# Nanobody edits against stage III sporulation protein D

The binder covered a mixed surface of the target: a loop at the start of the chain, rich in aromatic residues, and neighbouring helices carrying both charged and greasy side chains. The target was stage III sporulation protein D from Eubacteriales, a DNA-binding regulator of spore formation. The binder was a nanobody, numbered here sequentially along the chain shown.

Target sequence: MWKYSNNDEIFNRIIDEGHYIVENRATIRQTAAAFNVSKSTVYKDVTERLTEYNPVLAKDVSKVLAYNKAARYSRGGISTIIKHGNPRKIKTK

Starting nanobody: QVQLQESGGGLVQAGGSLRLSCAASGSTFSTLAMGWYRQAPGKEREFVATINSYGVTFYADSVKGRFTISRDNAKNTVYLQMNSLKPEDTAVYYCAVLKYAAYRTTGNVIYWGQGTQVTVSS

Backbone model:
């Protein structure tokens, strides 16, 4: 018999937040709005907690967050930082 | 033991709409993700849409913009509003309870429904 607890809910939130960020190239703020939780909760979830549960996903999230930060400094549509290792969208086949 | 019962399937003309419902019994679903998968004849069961307990949704590319998943935790029910239906949407649609809304594979599914047939004629 499967039992669900508050810790399981938080764990599931952290995983879904990570995937939401990667799939949508979402900011912390956008993710907080989508999940109806605070920005500080999302930040802690994906920068501190997610590493304990899924270090591979945490690395992918870190790349998206870094990309979004670099994009904030781009005026005129050009960002030289982004070209290195820029995640490609998974193309529908 | 959890049981899932789908309803709302049927025959509809291309371009039409249907709304599927899935009622759950046996356990509280307010903290789990729920979703819809479909299986056409001769094909593997595929992801359609999921929604987590926070209301965050994920969709297959083939249904984005046409299908909308929603949930009512008080009724332990998940819905799939299907608009602009196409013949290729013809399949048995299965309700599912799952851990993570973001995962697309069937291995993420904890409980399956019995399925409801959707047939879209041209």
């Amino acid at each position: 018999m499967w039992k669900y607890s508050n810790n399981d809910e938080i764990f599931n939130r952290i995983i879904d937040e990570g995937h939401y960020i990667v799939e949508n190239r979402a900011t912390i703020r956008q993710t907080a709005a989508a999940f109806n939780v605070s920005k500080s909760t999302v930040y802690k979830d994906v920068t501190e907690r997610l590493t304990e549960y899924n270090p591979v996903l945490a690395k992918d999230v870190s790349k998206v967050l870094a990309y979004n930060k670099a994009a904030r400094y781009s005026r005129g549509g050009i960002s030289t930082i982004i070209k290195h290792g820029n995640p490609r969208k998974i193309k529908t086949k | 033991q959890v049981q899932l019962q789908e309803s709302g399937g049927g025959l509809v003309q291309a371009g039409g709409s249907l709304r599927l419902s899935c009622a759950a019994s046996g356990s509280t679903f307010s903290t789990l993700a729920m979703g819809w998968y479909r299986q056409a004849p001769g094909k593997e069961r595929e992801f359609v849409a999921t929604i987590n307990s926070y209301g965050v949704t994920f969709y297959a590319d083939s249904v984005k913009g046409r299908f909308t998943i929603s949930r009512d935790n008080a009724k332990n029910t998940v819905y799939l509003q299907m608009n602009s239906l196409k013949p290729e949407d013809t399949a048995v649609y299965y309700c599912a309870v799952l851990k993570y809304a973001a995962y697309r594979t069937t291995g993420n599914v904890i409980y399956w429904g019995q399925g409801t047939q959707v047939t879209v004629s041209s």

Structures and binding changes alike were computed with a predictive model; nothing was measured in the lab.

On the target, Trp2 and Tyr4 lay in the loop, while Arg13, Ile15, Asp16, His19, Tyr20, Glu23 and Phe35 lay in helices. In the starting model, the binder's CDR1 residue Leu32 packed against Trp2 and Tyr4. From CDR2, Asn52 hydrogen-bonded to Asp16, and Tyr54, Val56 and Phe58 covered Arg13, Tyr20, Ala34 and Phe35. CDR3 ran along the helix from Phe11 to Glu23, where binder Arg104 formed a salt bridge. Each mutant below was built on the incumbent, the best design so far.

## Y54N

Y54N moved predicted binding downward, and the starting design remained the incumbent. Tyr54, in CDR2, had packed on target Arg13 and Phe35. With asparagine the model settled on no reliable pose, so the new contacts could not be read. Asparagine is smaller and lacks the aromatic ring, which probably left Phe35 less well covered.

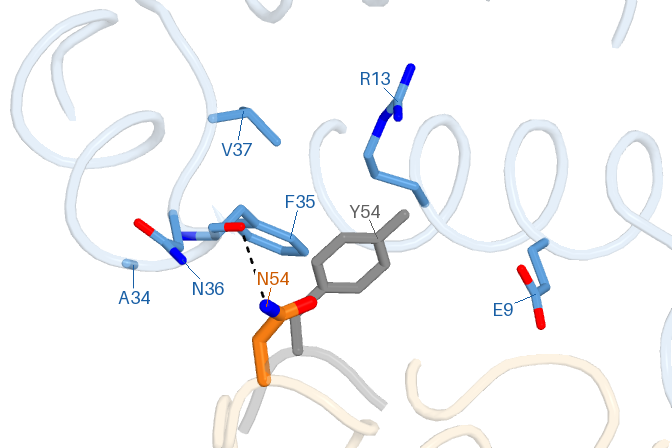
Close-up of Y54N, old side chain gray and new one orange, with target Glu9, Arg13, Ala34, Phe35, Asn36 and Val37 in blue. The close-ups each come from a single predicted structure, whose polar contacts are dashed; the text counts only contacts that most of the models share.

## Y100S

Following Y100S, the binder's predicted affinity increased greatly relative to the incumbent, and the mutant took its place. Tyr100, in CDR3, had packed on target Phe11, Asn12 and Ile15. Ser100 gave up that packing and hydrogen-bonded to Asp16 instead. A small polar side chain may simply have suited the space beside this acidic residue better than a bulky ring.

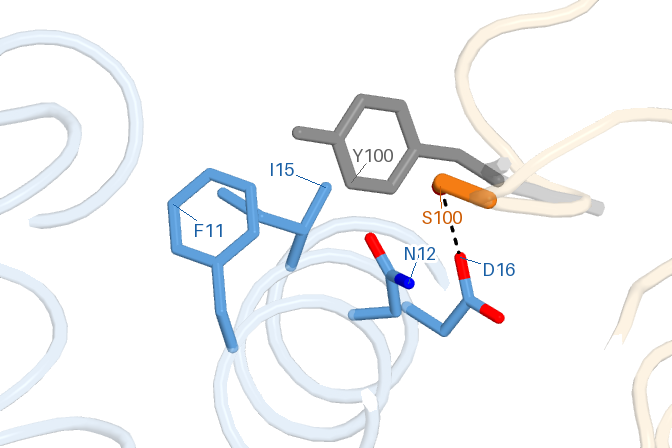
Close-up of Y100S with target Phe11, Asn12, Ile15 and Asp16.

## A102G/Y103S

Judged against the incumbent, A102G/Y103S conferred improved predicted binding, and the pair was carried forward. Both residues sat in CDR3. Ala102 had hydrogen-bonded through its backbone to Asp16 and packed on Asp16 and His19; Gly102 kept the backbone bond and extended it to His19. Tyr103 had packed on Ile15 and His19 and hydrogen-bonded to target Asn54, whereas Ser103 only grazed the first two. The gain may reflect less bulk against the helix, but the edits came together and neither can claim it.

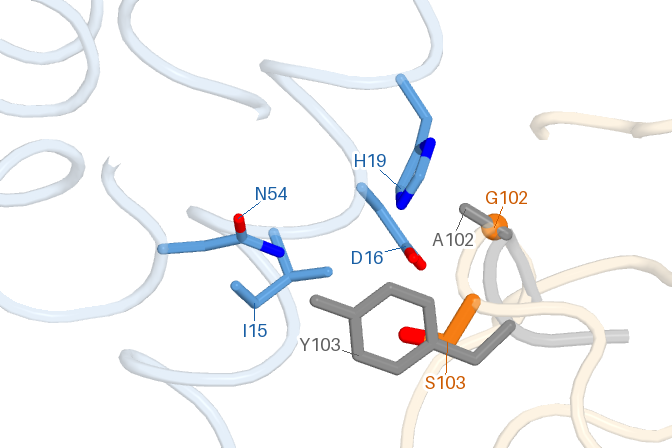
Close-up of A102G/Y103S with target Ile15, Asp16, His19 and Asn54.

## Y54E

Y54E was annotated as probably a much worse binder, and the incumbent stayed. Tyr54 still packed on Arg13 and Phe35 before the edit; afterwards no pose was trustworthy. Glutamate could in principle have attracted the positive Arg13, but it offers a charge where Phe35 had met an aromatic ring, a likely poor trade.

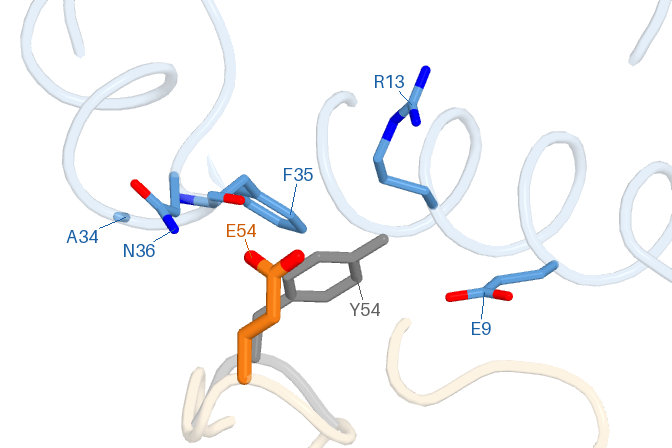
Close-up of Y54E, laid onto the earlier design's pose, with target Glu9, Arg13, Ala34, Phe35 and Asn36.

## A101Y

As a result of A101Y, much predicted affinity toward the target was lost, and the mutant was dropped. Ala101, in CDR3, had hydrogen-bonded to Asp16 through its backbone. The tyrosine mutant gave no dependable pose, so the fate of that bond is unknown. A large ring in place of a methyl group probably could not be accommodated so close to the helix.

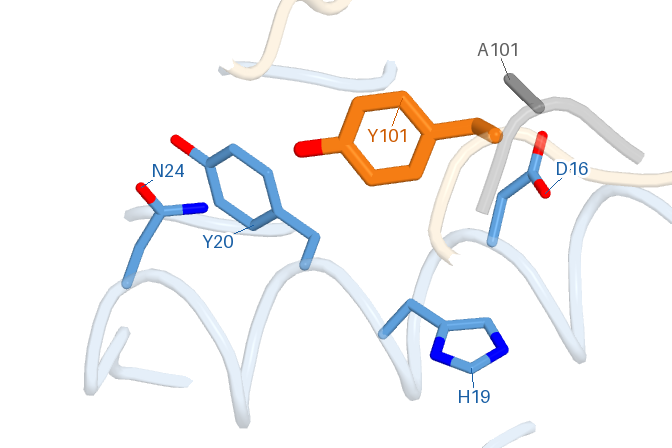
Close-up of A101Y with target Asp16, His19, Tyr20 and Asn24.

## V56L

Here V56L was examined, and predicted binding was strongly diminished by it; the incumbent was kept. Val56, in CDR2, had packed on Tyr20, Ala34 and Phe35. Leucine is just as hydrophobic, yet the model found no convincing pose. Since greasiness was preserved, the likelier problem was leucine's greater size.

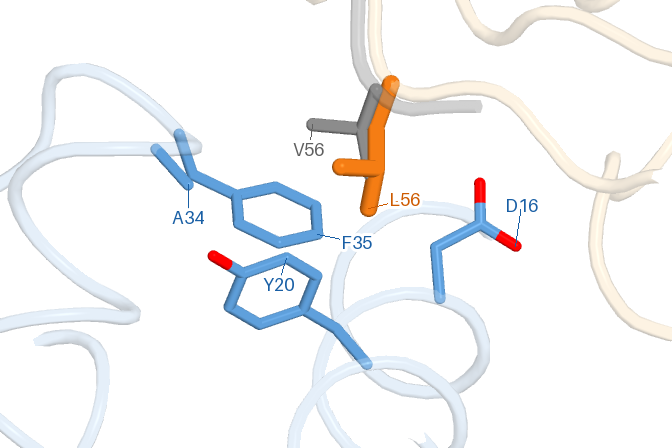
Close-up of V56L with target Asp16, Tyr20, Ala34 and Phe35.

## S27I

S27I moved predicted binding upward, a plain gain, and the mutant became the incumbent. Ser27, in CDR1, had made no lasting contact with the target. Ile27 packed on Trp2, a natural match between hydrophobic side chains. Its neighbours joined in: Gly26 and Thr28 formed backbone-to-backbone hydrogen bonds with Trp2, and Thr28's side chain also bonded to the Trp2 backbone. Phe58 lost its packing on Asp16.

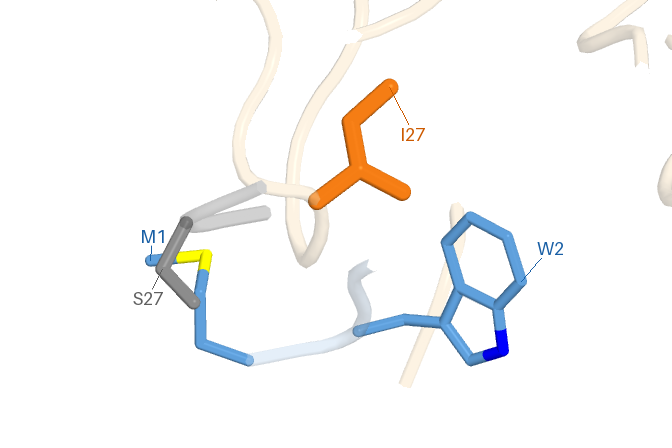
Close-up of S27I, with the old binder laid onto the new pose, showing target Met1 and Trp2.

## N52S

Following N52S, predicted affinity decreased greatly with the incumbent as reference, so the edit was not kept. Asn52, in CDR2, had hydrogen-bonded to Asp16. Ser52 was left with only a marginal contact there. Serine is also polar but shorter, so it probably could not reach Asp16 as well.

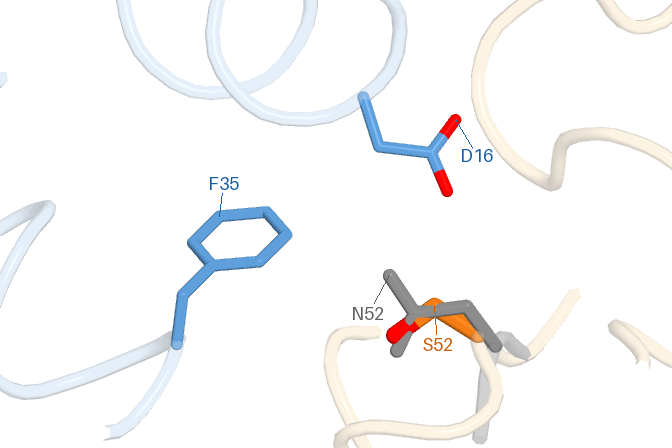
Close-up of N52S with target Asp16 and Phe35.

## F58Y

Judged against the incumbent, F58Y conferred greatly diminished predicted binding and was set aside. Phe58, in CDR2, had packed on His19, Tyr20 and Glu23. Tyr58 kept the first two, gained packing on Asp16 and hydrogen-bonded to the Asp16 backbone, but lost Glu23. These local changes do not explain so large a drop. Elsewhere, Gly26, Ile27 and Tyr111 all lost their contacts with Trp2, which may account for part of it.

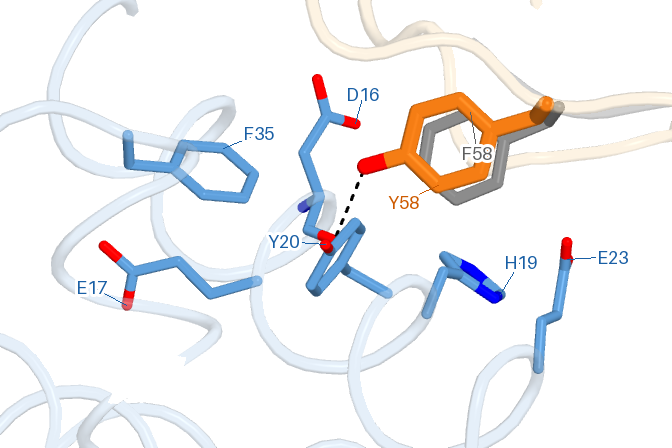
Close-up of F58Y with target Asp16, Glu17, His19, Tyr20, Glu23 and Phe35.

## G102N

G102N was annotated as probably a much worse binder, and the incumbent stood. Gly102 had hydrogen-bonded through its backbone to Asp16 and His19. No pose of the asparagine mutant could be relied on. Adding a polar side chain where there had been none probably crowded this close stretch of CDR3.

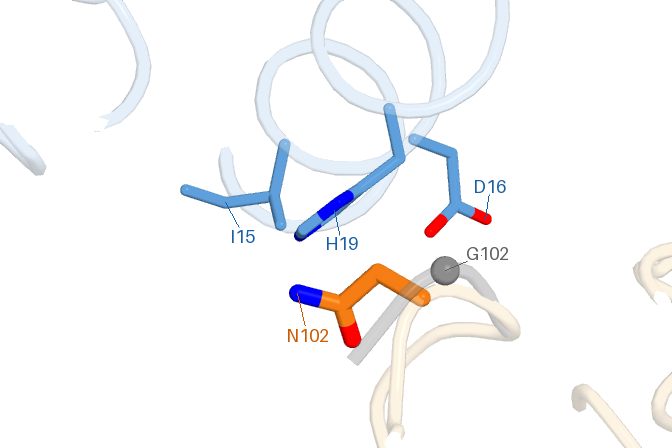
Close-up of G102N, laid onto the earlier design's pose, with target Ile15, Asp16 and His19.

## S103V

As a result of S103V, predicted affinity was neither gained nor lost, and the incumbent was retained. Ser103, in CDR3, had only skimmed Ile15 and His19, and Val103 did the same. Ser100 lost its packing on Ile15, with no visible cost overall. With so little contact at position 103, swapping a small polar side chain for a small hydrophobic one probably mattered little.

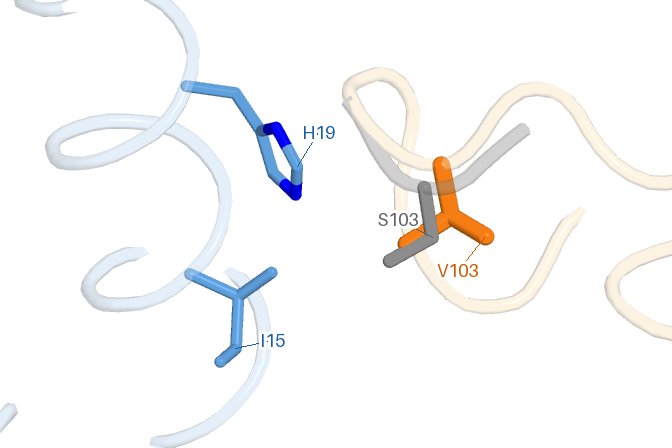
Close-up of S103V with target Ile15 and His19.

## F58M

Here F58M was examined, and predicted binding was strongly diminished by it; the incumbent remained. Phe58 had packed on His19, Tyr20 and Glu23, but the methionine mutant yielded no firm pose. Methionine is hydrophobic but not aromatic, so it was probably a poorer partner for the rings of His19 and Tyr20.

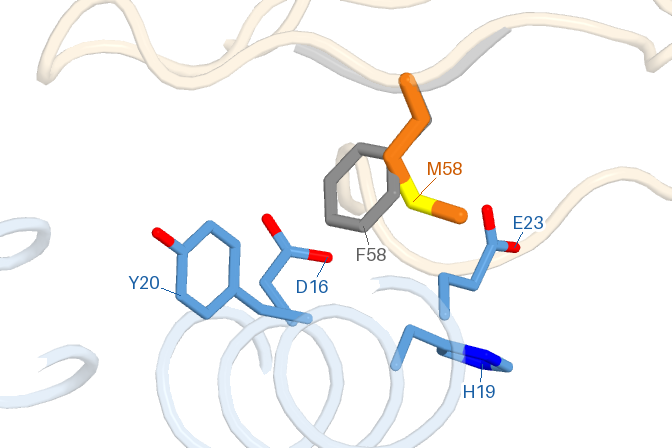
Close-up of F58M, laid onto the earlier design's pose, with target Asp16, His19, Tyr20 and Glu23.

## I27D/Y54L

I27D/Y54L moved predicted binding downward, and the pair was rejected. Asp27 lost the packing of Ile27 on Trp2, and the hydrogen bonds from Gly26 and Thr28 to Trp2 went too. Leu54 still packed on Phe35 but no longer on Arg13. Phe58 gained packing on Asp16. A charged residue facing Trp2 was a likely weakness, though the pair does not show how the loss was shared.

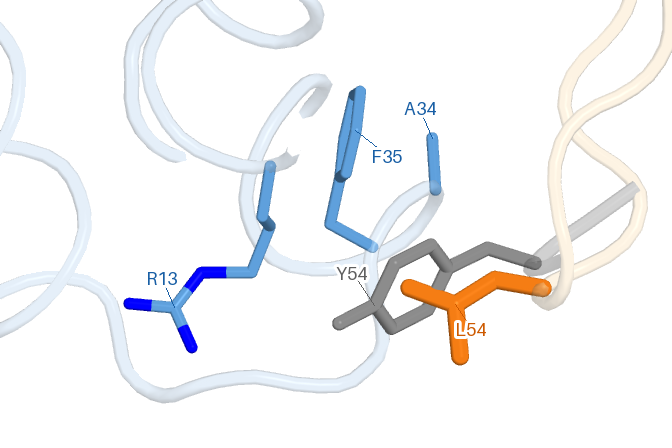
Close-up of Y54L, from the I27D/Y54L mutant, with target Arg13, Ala34 and Phe35.

## L32G/S100K

Following L32G/S100K, predicted affinity decreased relative to the incumbent, which stayed in place. Leu32 had packed on Trp2 and Tyr4; Gly32 scarcely met Tyr4. Lys100 kept the packing of Ser100 on Asn12 and Ile15 and added Phe11. Thr28 and Lys99 lost hydrogen bonds to Trp2 and Tyr4, while Thr28, Thr31 and Phe58 gained packing on Lys3, Glu9 and Asp16. Losing leucine's hydrophobic side chain probably hurt, but the effect of lysine cannot be separated.

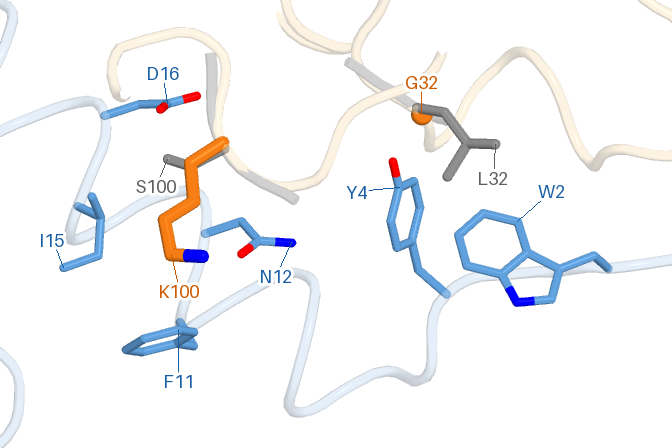
Close-up of L32G/S100K with target Trp2, Tyr4, Phe11, Asn12, Ile15 and Asp16.

## F58M/Y59H

Judged against the incumbent, F58M/Y59H conferred greatly diminished predicted binding and was not adopted. Phe58 had its usual packing on His19, Tyr20 and Glu23, while Tyr59 had no steady contact with the target. The double mutant gave no solid pose. F58M alone had been similarly costly, so the loss of the aromatic ring may suffice; what Y59H added is unknown.

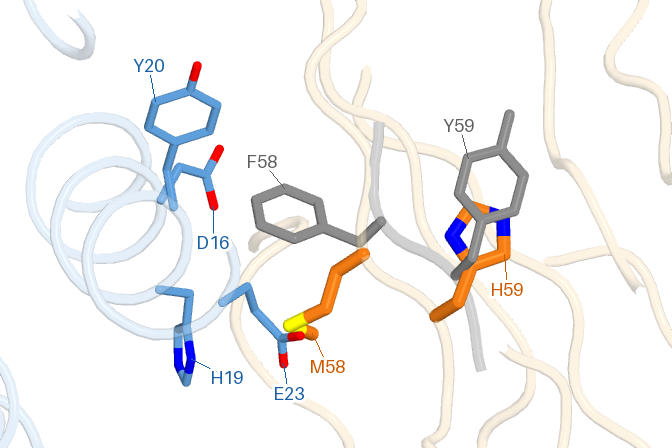
Close-up of F58M/Y59H with target Asp16, His19, Tyr20 and Glu23.

## A101K

A101K was annotated as probably a much worse binder, and the incumbent was unchanged. Ala101's backbone hydrogen bond to Asp16 disappeared, and Lys101 made only faint contact with Asn12 and Ile15. Ile27 came off Trp2, Ser100 came off Ile15, and Lys99 lost its backbone bond to Asn12; Phe58 gained packing on Asp16. Lysine's positive charge might have suited Asp16, so its size was the likelier obstacle.

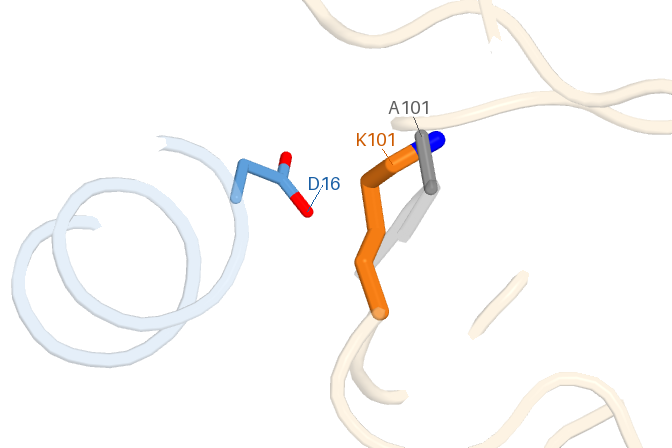
Close-up of A101K with target Asp16.

## The final design

The overall best was the S27I mutant, which also carried Y100S and A102G/Y103S. Its predicted binding was far better than the starting design's, and its modelled interface was confident.

Final nanobody: QVQLQESGGGLVQAGGSLRLSCAASGITFSTLAMGWYRQAPGKEREFVATINSYGVTFYADSVKGRFTISRDNAKNTVYLQMNSLKPEDTAVYYCAVLKSAGSRTTGNVIYWGQGTQVTVSS

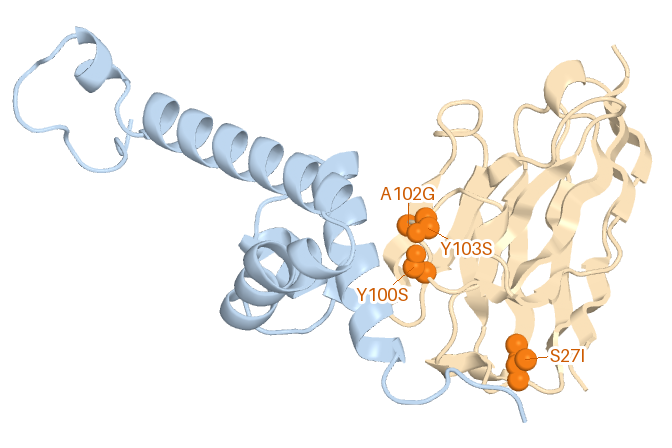
The whole final complex, target pale blue and binder pale orange, with the side chains that differ from the start shown as orange spheres.

## What this target wants from a binder

The predictions favored close, small-residue contact along the helix around Asp16. Ala101 was best left small, as both tyrosine and lysine were costly. Gly102 suited its place better than asparagine, though its advantage over alanine was never isolated. Ser100 was strongly preferred to tyrosine; lysine there was tried only alongside L32G. Position 103 accepted serine or valine equally.

CDR2 called for precise shapes. Asn52 was needed to hydrogen-bond to Asp16, and serine was a poor substitute. Val56 outdid the larger leucine. Phe58 outdid both tyrosine and methionine, and Tyr54 outdid asparagine and glutamate, with leucine less certain because it came with I27D.

At the target's loop, a hydrophobic residue at position 27 was favored against Trp2, and Leu32 probably helped by covering Trp2 and Tyr4. The salt bridge from Arg104 to Glu23 persisted in the final model but was never tested by an edit. The predictions advise against bulk near Asp16, and against giving up aromatic side chains at positions 54 and 58.